Q: How can a binder grip β-strands where exposed valines lie among charged side chains, covering the greasy patches without stranding the charges? The target is an HPF/RaiA family ribosome-associated protein from an Acidobacteriota bacterium.

Target sequence: MIEFQLNALTGHDPDLGRRFEREIVEAAGKAGRLGRAVCRIEAEGPDADAPDRARVVLVERDAVIEWTVALPAVPGDVARAARRALAGRRQLGERRRPTRTGLDRRRS

Starting 92-residue minibinder: QSLEELRREFRRFRRRHRDILREYEETGDESGVREFLRQQLDLVLRLRGSDDPAKRALVPEVFDFRFDVFPRFRRLRRRRRRRRRRRRRRRQ

Predicted structure:
Amino acid sequence: MIEFQLNALTGHDPDLGRRFEREIVEAAGKAGRLGRAVCRIEAEGPDADAPDRARVVLVERDAVIEWTVALPAVPGDVARAARRALAGRRQLGERRRPTRTGLDRRRS
Amino acid sequence: QSLEELRREFRRFRRRHRDILREYEETGDESGVREFLRQQLDLVLRLRGSDDPAKRALVPEVFDFRFDVFPRFRRLRRRRRRRRRRRRRRRQ
Repeated sequence: MIEFQLNALTGHDPDLGRRFEREIVEAAGKAGRLGRAVCRIEAEGPDADAPDRARVVLVERDAVIEWTVALPAVPGDVARAARRALAGRRQLGERRRPTRTGLDRRRS
Repeated sequence: QSLEELRREFRRFRRRHRDILREYEETGDESGVREFLRQQLDLVLRLRGSDDPAKRALVPEVFDFRFDVFPRFRRLRRRRRRRRRRRRRRRQ
């Protein structure tokens, strides 16, 4: 179960907010992430009325995964970005890796 | 920020959650619940990012507590939505 009570996109563009939630749930399920999680989504950019990216923070009991999605996001962009962010962070595999994810540098 | 200060902060969250849910039930305003959930998540992230293993060891307890609060919020929200629909139907 992923909790999305901190999804800022819903206030700005409800359809976009719902799409982010749906595509993140789909990506997490495909990555085998079945546990409890909290997902915070923030709209970013120099103009608060026209954000140019979304920052997604997925917090699980044992992990924090953070990524961004460029806005406007075409259908599938959210799922693709989520799948890339989660692909190296499978729940079972992460238990054998370093316990800190803050030093993980993003791959372009 | 010391381990003792962080434990006090968590105890404050535990004490306040019932009042926050009661206020939501009375007013219908989700802003207090949302702020509580934001502050609680910030605490989780601060603990997880700490160099101190004793602080990191608190993460499971603080994280799991959120899932005592969130299901109650969902139930209250569903109940309020049903009540609003019945009132609108009766007026017709």

A: Replacements in the binder can probe that. Each round is compared with the parent sequence, the best design so far. All structures and binding changes here are computed predictions, not measurements.

Q: Binder R34 hydrogen-bonds to the backbone of target Q5, and L41 rests on target V38, R40 and V59. Does R34N+L41I gain affinity?

A: No, predicted affinity falls sharply. N34 only grazes Q5, I41 loses R40, and binder L37 and R38 lose contacts too, suggesting that helix 2 loosens.

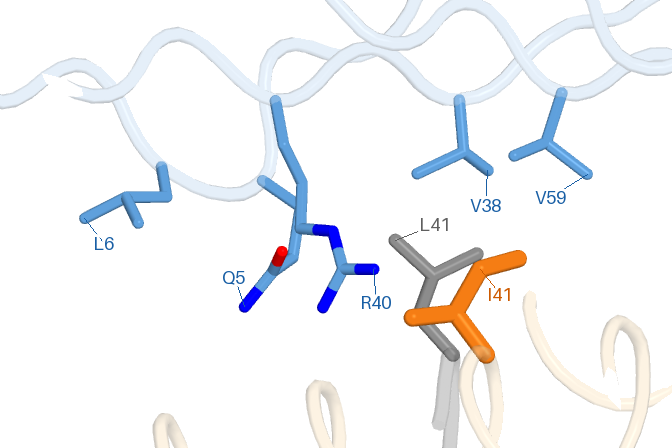
L41I near target Q5, V38, R40 and V59, with the old side chain gray, the new orange and target residues blue. In every panel, a dashed line is a polar contact in that particular model; the discussion ignores those that don't recur across predictions.

Q: Binder F63 lies against target R36 and V59 through R61, while D64 pairs with R61. Is F63Q+D64Q bad news for binding?

A: Yes, very bad in the prediction. No reliable pose emerges; losing a ring and a charge together may unseat helix 3.

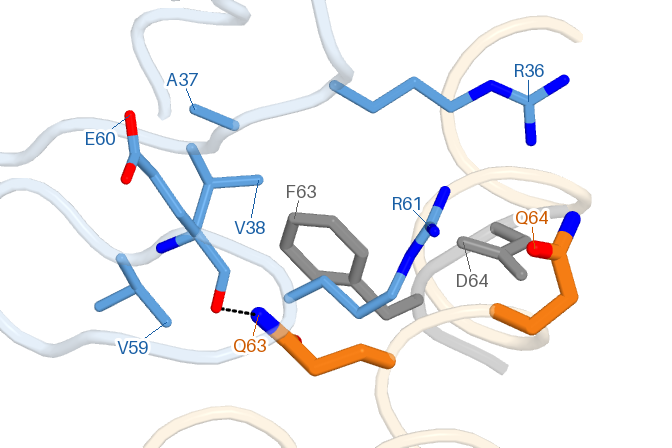
F63Q+D64Q near target R36, V59, E60 and R61.

Q: Binder L37 touches target Q5, and F70 touches E3 and Q5. How would L37M+F70A fare against the parent sequence?

A: Likely far worse. M37 makes a backbone hydrogen bond to Q5, but A70 seems too short to reach the target, and binder R34 and R38 lose contacts.

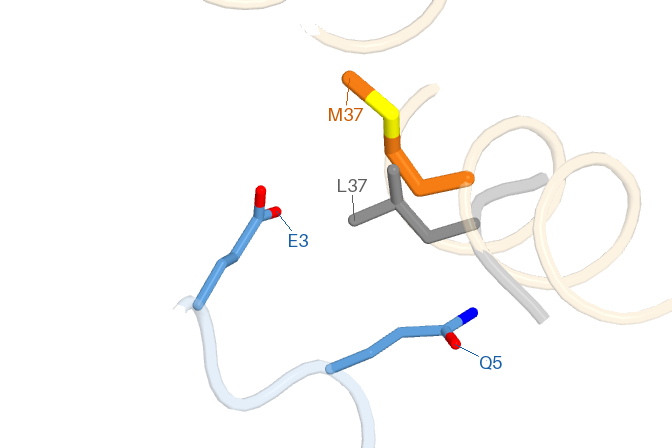
L37M near target E3 and Q5.

Q: Binder P60 grazes target R61, and F67 covers M1, R36 and V38. Does P60D+F67Q improve complementarity?

A: No, modelled binding worsens greatly, with no dependable pose. Lost hydrophobic cover or an altered helix 3 could be responsible.

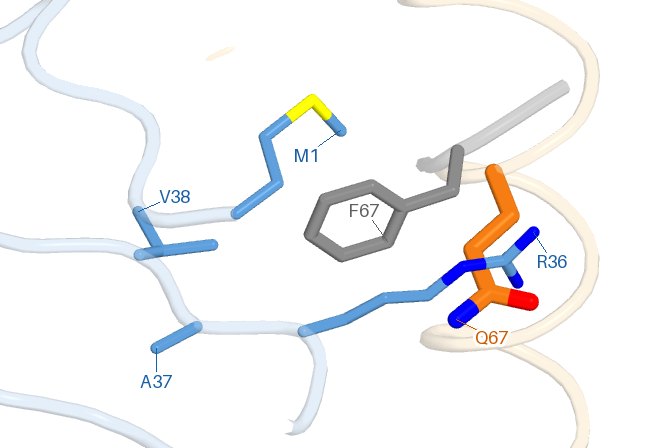
F67Q, laid onto the parent's pose, near target M1, R36, A37 and V38.

Q: Binder S31 and P71 make no lasting target contact. Is S31T+P71E expected to increase affinity?

A: Yes, an increase is expected, and this becomes the parent sequence. T31 stays uninvolved, while E71 touches target M1 and forms a salt bridge with R36. That pairing, or relieving helix 3 of a proline, may outweigh the contacts lost by binder R34, L37 and R38.

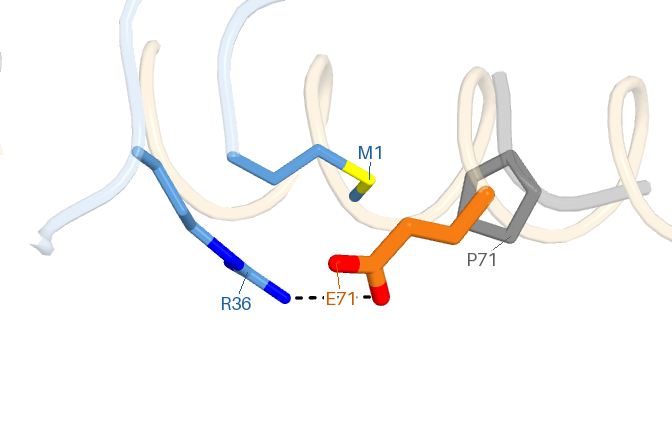
P71E near target M1 and R36.

Q: Binder loop residue D51 has no steady partner; D64 pairs with target R61 and makes a backbone hydrogen bond to R36. Does D51N+D64Y gain affinity?

A: No, predicted affinity drops steeply. N51 remains unengaged, and Y64 hydrogen-bonds to R61, probably a poor substitute for a charge pair. Binder D68 also loses its salt bridge to R36.

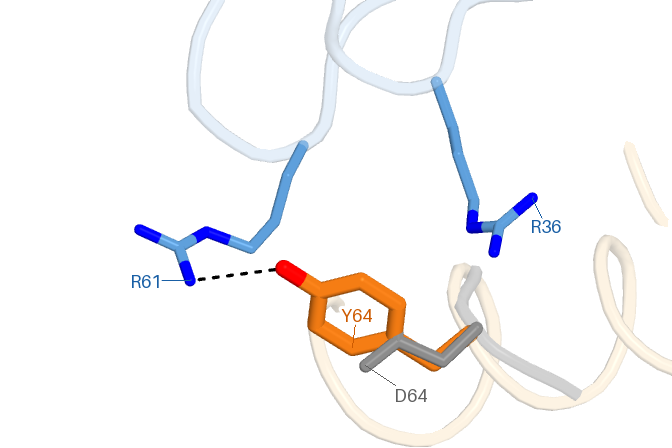
D64Y near target R36 and R61.

Q: Binder P60 skims target R61, and F67 now covers M1, E3 and R36 through V38. Is P60D+F67Y bad news?

A: Yes, predicted binding is far weaker, although D60 pairs with R61 and Y67 hydrogen-bonds to M1's backbone. Packing thins at binder positions 48, 67 and 71, but the contacts give no clear cause.

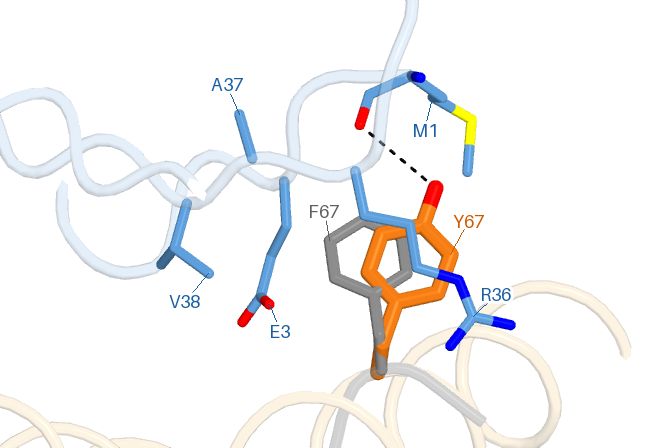
F67Y near target M1, E3, R36 and V38.

Q: Binder R48 hydrogen-bonds to the backbone of target E60 and R61, which F63 also touches. How would R48E+F63W fare?

A: Likely worse. W63 trades target V59 for A37, and E48 keeps only V64. Glutamate cannot donate arginine's hydrogen bonds and may be repelled by target E60 and D62.

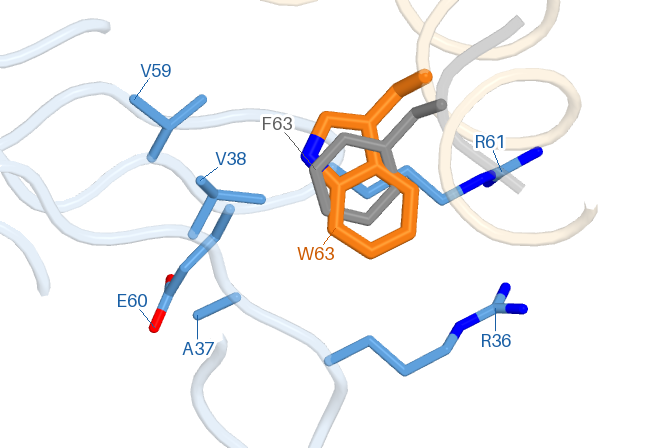
F63W near target R36, A37, V59, E60 and R61.

Q: Binder L41 meets target Q5, V38, R40 and V59, and R74 touches M1. Does L41F+R74M improve complementarity?

A: No, computed binding worsens. F41 keeps the same partners, M74 leaves M1, and binder L45 loses V59, perhaps crowded by the ring.

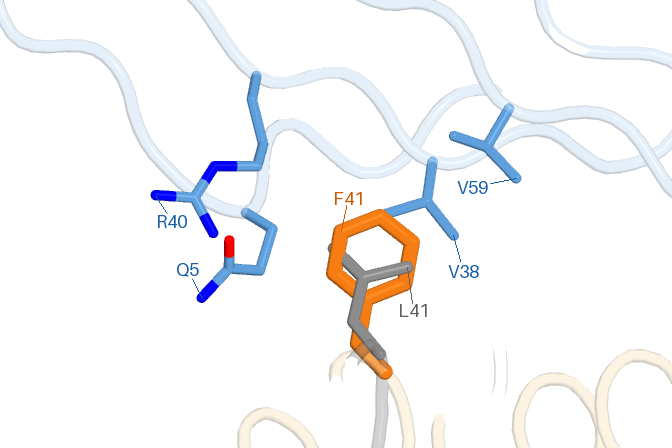
L41F near target Q5, V38, R40 and V59.

Q: Binder D64 and R66 form salt bridges with target R61 and E3, respectively. Is D64L+R66P expected to increase affinity?

A: No, a large decrease is expected, and the pose is uncertain. Both charges disappear, and proline probably distorts helix 3.

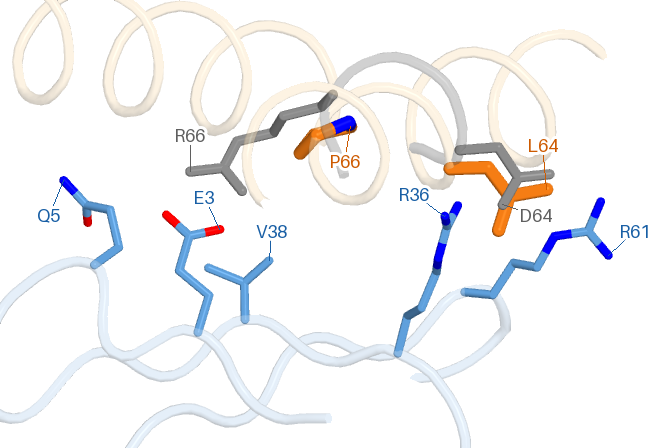
D64L+R66P, laid onto the parent's pose, near target E3, R36, V38 and R61.

Q: Binder L45 touches target V59, and F70 covers M1 and E3. Does L45V+F70L gain affinity?

A: No, predicted affinity is much lower. V45 loses steady contact and L70 keeps only E3, so the smaller side chains may lack reach.

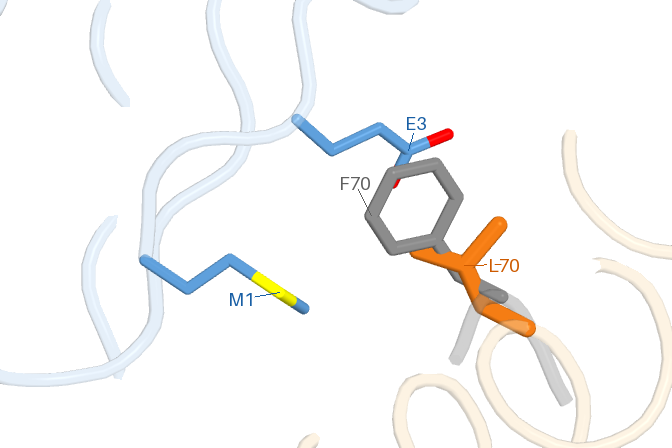
F70L near target M1 and E3.

Q: With binder L41 on target Q5, V38, R40 and V59, and F70 on M1 and E3, is L41P+F70Y bad news?

A: Yes, modelled binding suffers badly. Y70 keeps both partners, whereas P41 retains only Q5. Proline disrupting helix 2 is the likelier cause.

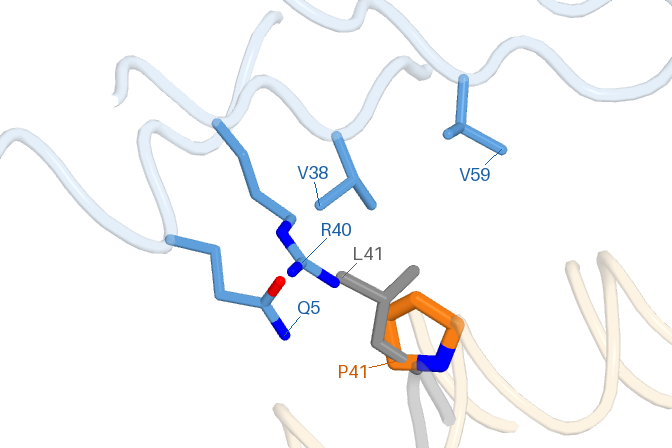
L41P near target Q5, V38, R40 and V59.

Q: Binder F67 spans target M1, E3 and R36 through V38; E71 meets M1 and R36. How would F67Y+E71D fare?

A: Likely on par, so the parent sequence stays. Y67 bonds to M1's backbone and touches R36. D71 disengages, but binder D64 pairs with R36, possibly compensating. Tyrosine can apparently fit, which casts suspicion on P60D earlier.

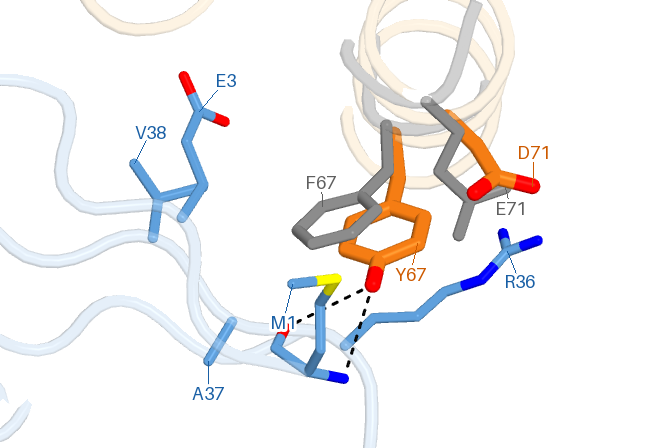
F67Y+E71D near target M1, E3, R36 and V38.

Q: Binder R66 pairs with target E3 and touches V38, while D68 pairs with R36. Does R66Y+D68F improve complementarity?

A: No, predicted binding is about unchanged, and neither is kept. F68 has no steady partner, but Y66 hydrogen-bonds to target E3 and Q5, and binder D42 regains a salt bridge with R40, perhaps balancing the loss.

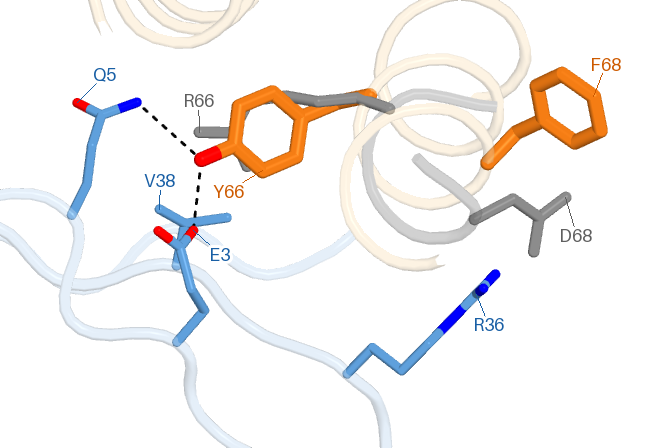
R66Y+D68F near target E3, Q5, R36 and V38.

Q: Binder R66 and F67 both contact target E3 and V38, with F67 also on M1, R36 and A37. Is R66H+F67M expected to increase affinity?

A: Yes, an increase is expected, making this the parent sequence. H66 hydrogen-bonds to E3, and M67 covers M1, R36 and A37. Binder L37 and R38 gain backbone hydrogen bonds to target Q5 and R40, and D42 pairs with R40. Smaller side chains may let helix 2 settle better.

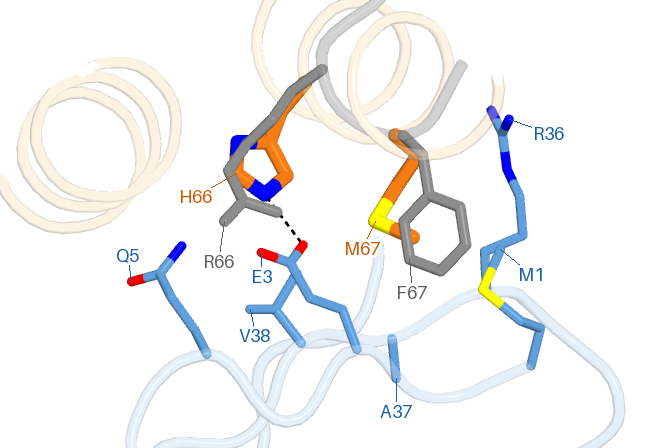
R66H+F67M near target M1, E3, R36 and A37.

Q: Binder D42 now pairs with target R40, and F70 still covers M1 and E3. Does D42E+F70L gain affinity?

A: No, computed affinity falls a long way. E42 loses R40, L70 swaps M1 for target V38, and binder H66 releases E3. Acid length, the ring, or both may matter.

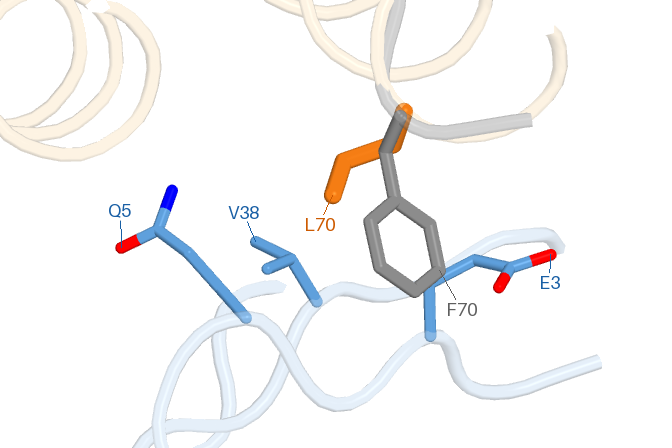
F70L near target E3, Q5 and V38, with the parent laid onto the new pose.

Q: Binder R48 bonds to the backbone of target E60 and R61; F63 covers those residues, R36 and V59. Is R48F+F63S bad news?

A: Yes, predicted binding is far poorer. The pose shifts, with F48 against target A63, V64, R89 and R95, and S63 bonding to E60's backbone. The original pair probably holds the helices in register.

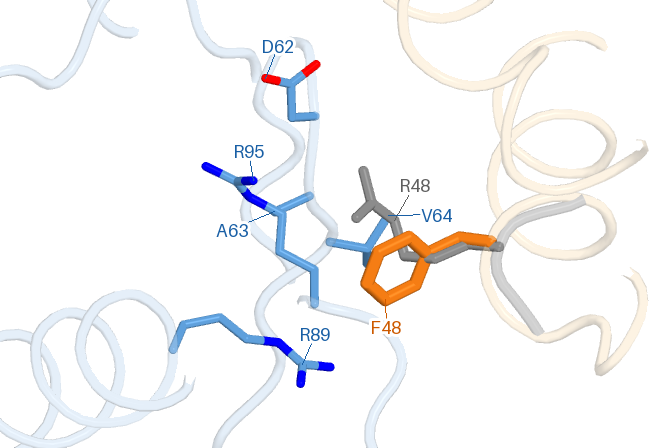
R48F near target A63, V64, R89 and R95, with the parent laid onto the new pose.

Q: Binder L41 contacts target Q5, V38, R40 and V59, and E71 contacts M1 and R36. How would L41F+E71P fare?

A: Likely worse. F41 adds target C39 and V57, but P71 disengages and binder L37 and R38 lose their hydrogen bonds. Extra packing seemingly cannot repay those losses.

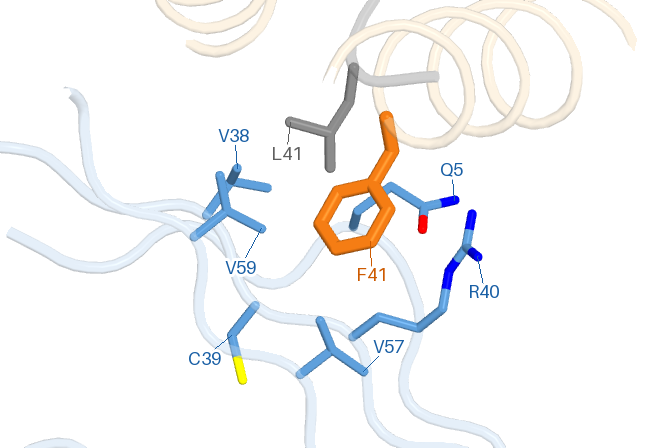
L41F near target V38, C39, R40, V57 and V59.

Q: Binder T31 has no steady contact, and L41 has those same partners. Does T31S+L41A improve complementarity?

A: No, modelled binding is about the same, and the parent sequence stays. S31 remains unengaged and A41 merely brushes target Q5, V38 and R40. Leucine's bulk appears dispensable here, which its contacts would not suggest.

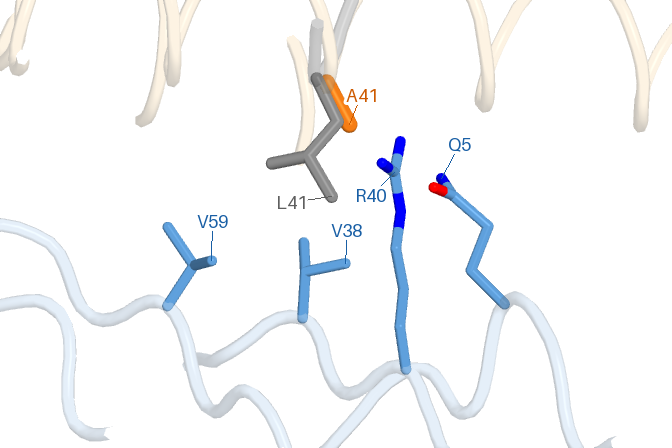
L41A near target Q5, V38, R40 and V59.

Q: Which design is best overall?

A: The one carrying S31T+R66H+F67M+P71E, predicted to bind far better than the start, with a confidently modelled interface.

Final sequence: QSLEELRREFRRFRRRHRDILREYEETGDETGVREFLRQQLDLVLRLRGSDDPAKRALVPEVFDFHMDVFERFRRLRRRRRRRRRRRRRRRQ

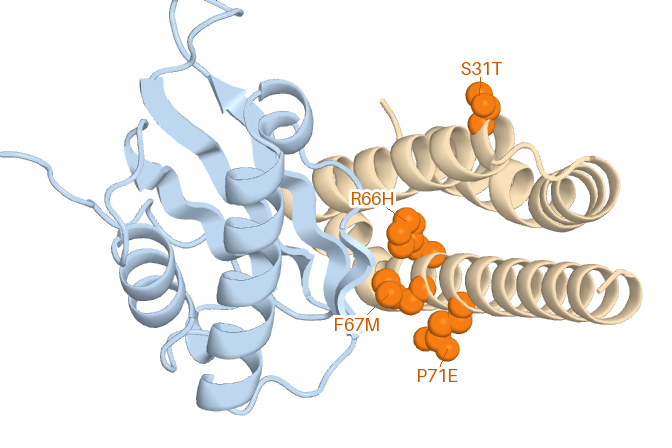
The final complex, with the target pale blue, the binder pale orange and side chains that differ from the start as orange spheres.

Q: What does this target want from a binder?

A: The predictions favor acids facing its arginines: binder D42 for target R40, D64 for R61 and R36, and D68 and E71 for R36, where some partners seem expendable. They favor binder R48 donating hydrogen bonds to the backbone of target E60 and R61, and a donor such as H66 facing target E3. Hydrophobic cover comes from binder L45 and F63 on target V59, and M67 and F70 on target M1. Binder position 41 accepts leucine or alanine.

Because replacements come in pairs, single-position lessons remain inferences. Still, the predictions argue against proline within the binder's contact helices, phenylalanine at 41, aspartate at 60, an uncharged 64, replacing R48, and shrinking L45, F63 or F70.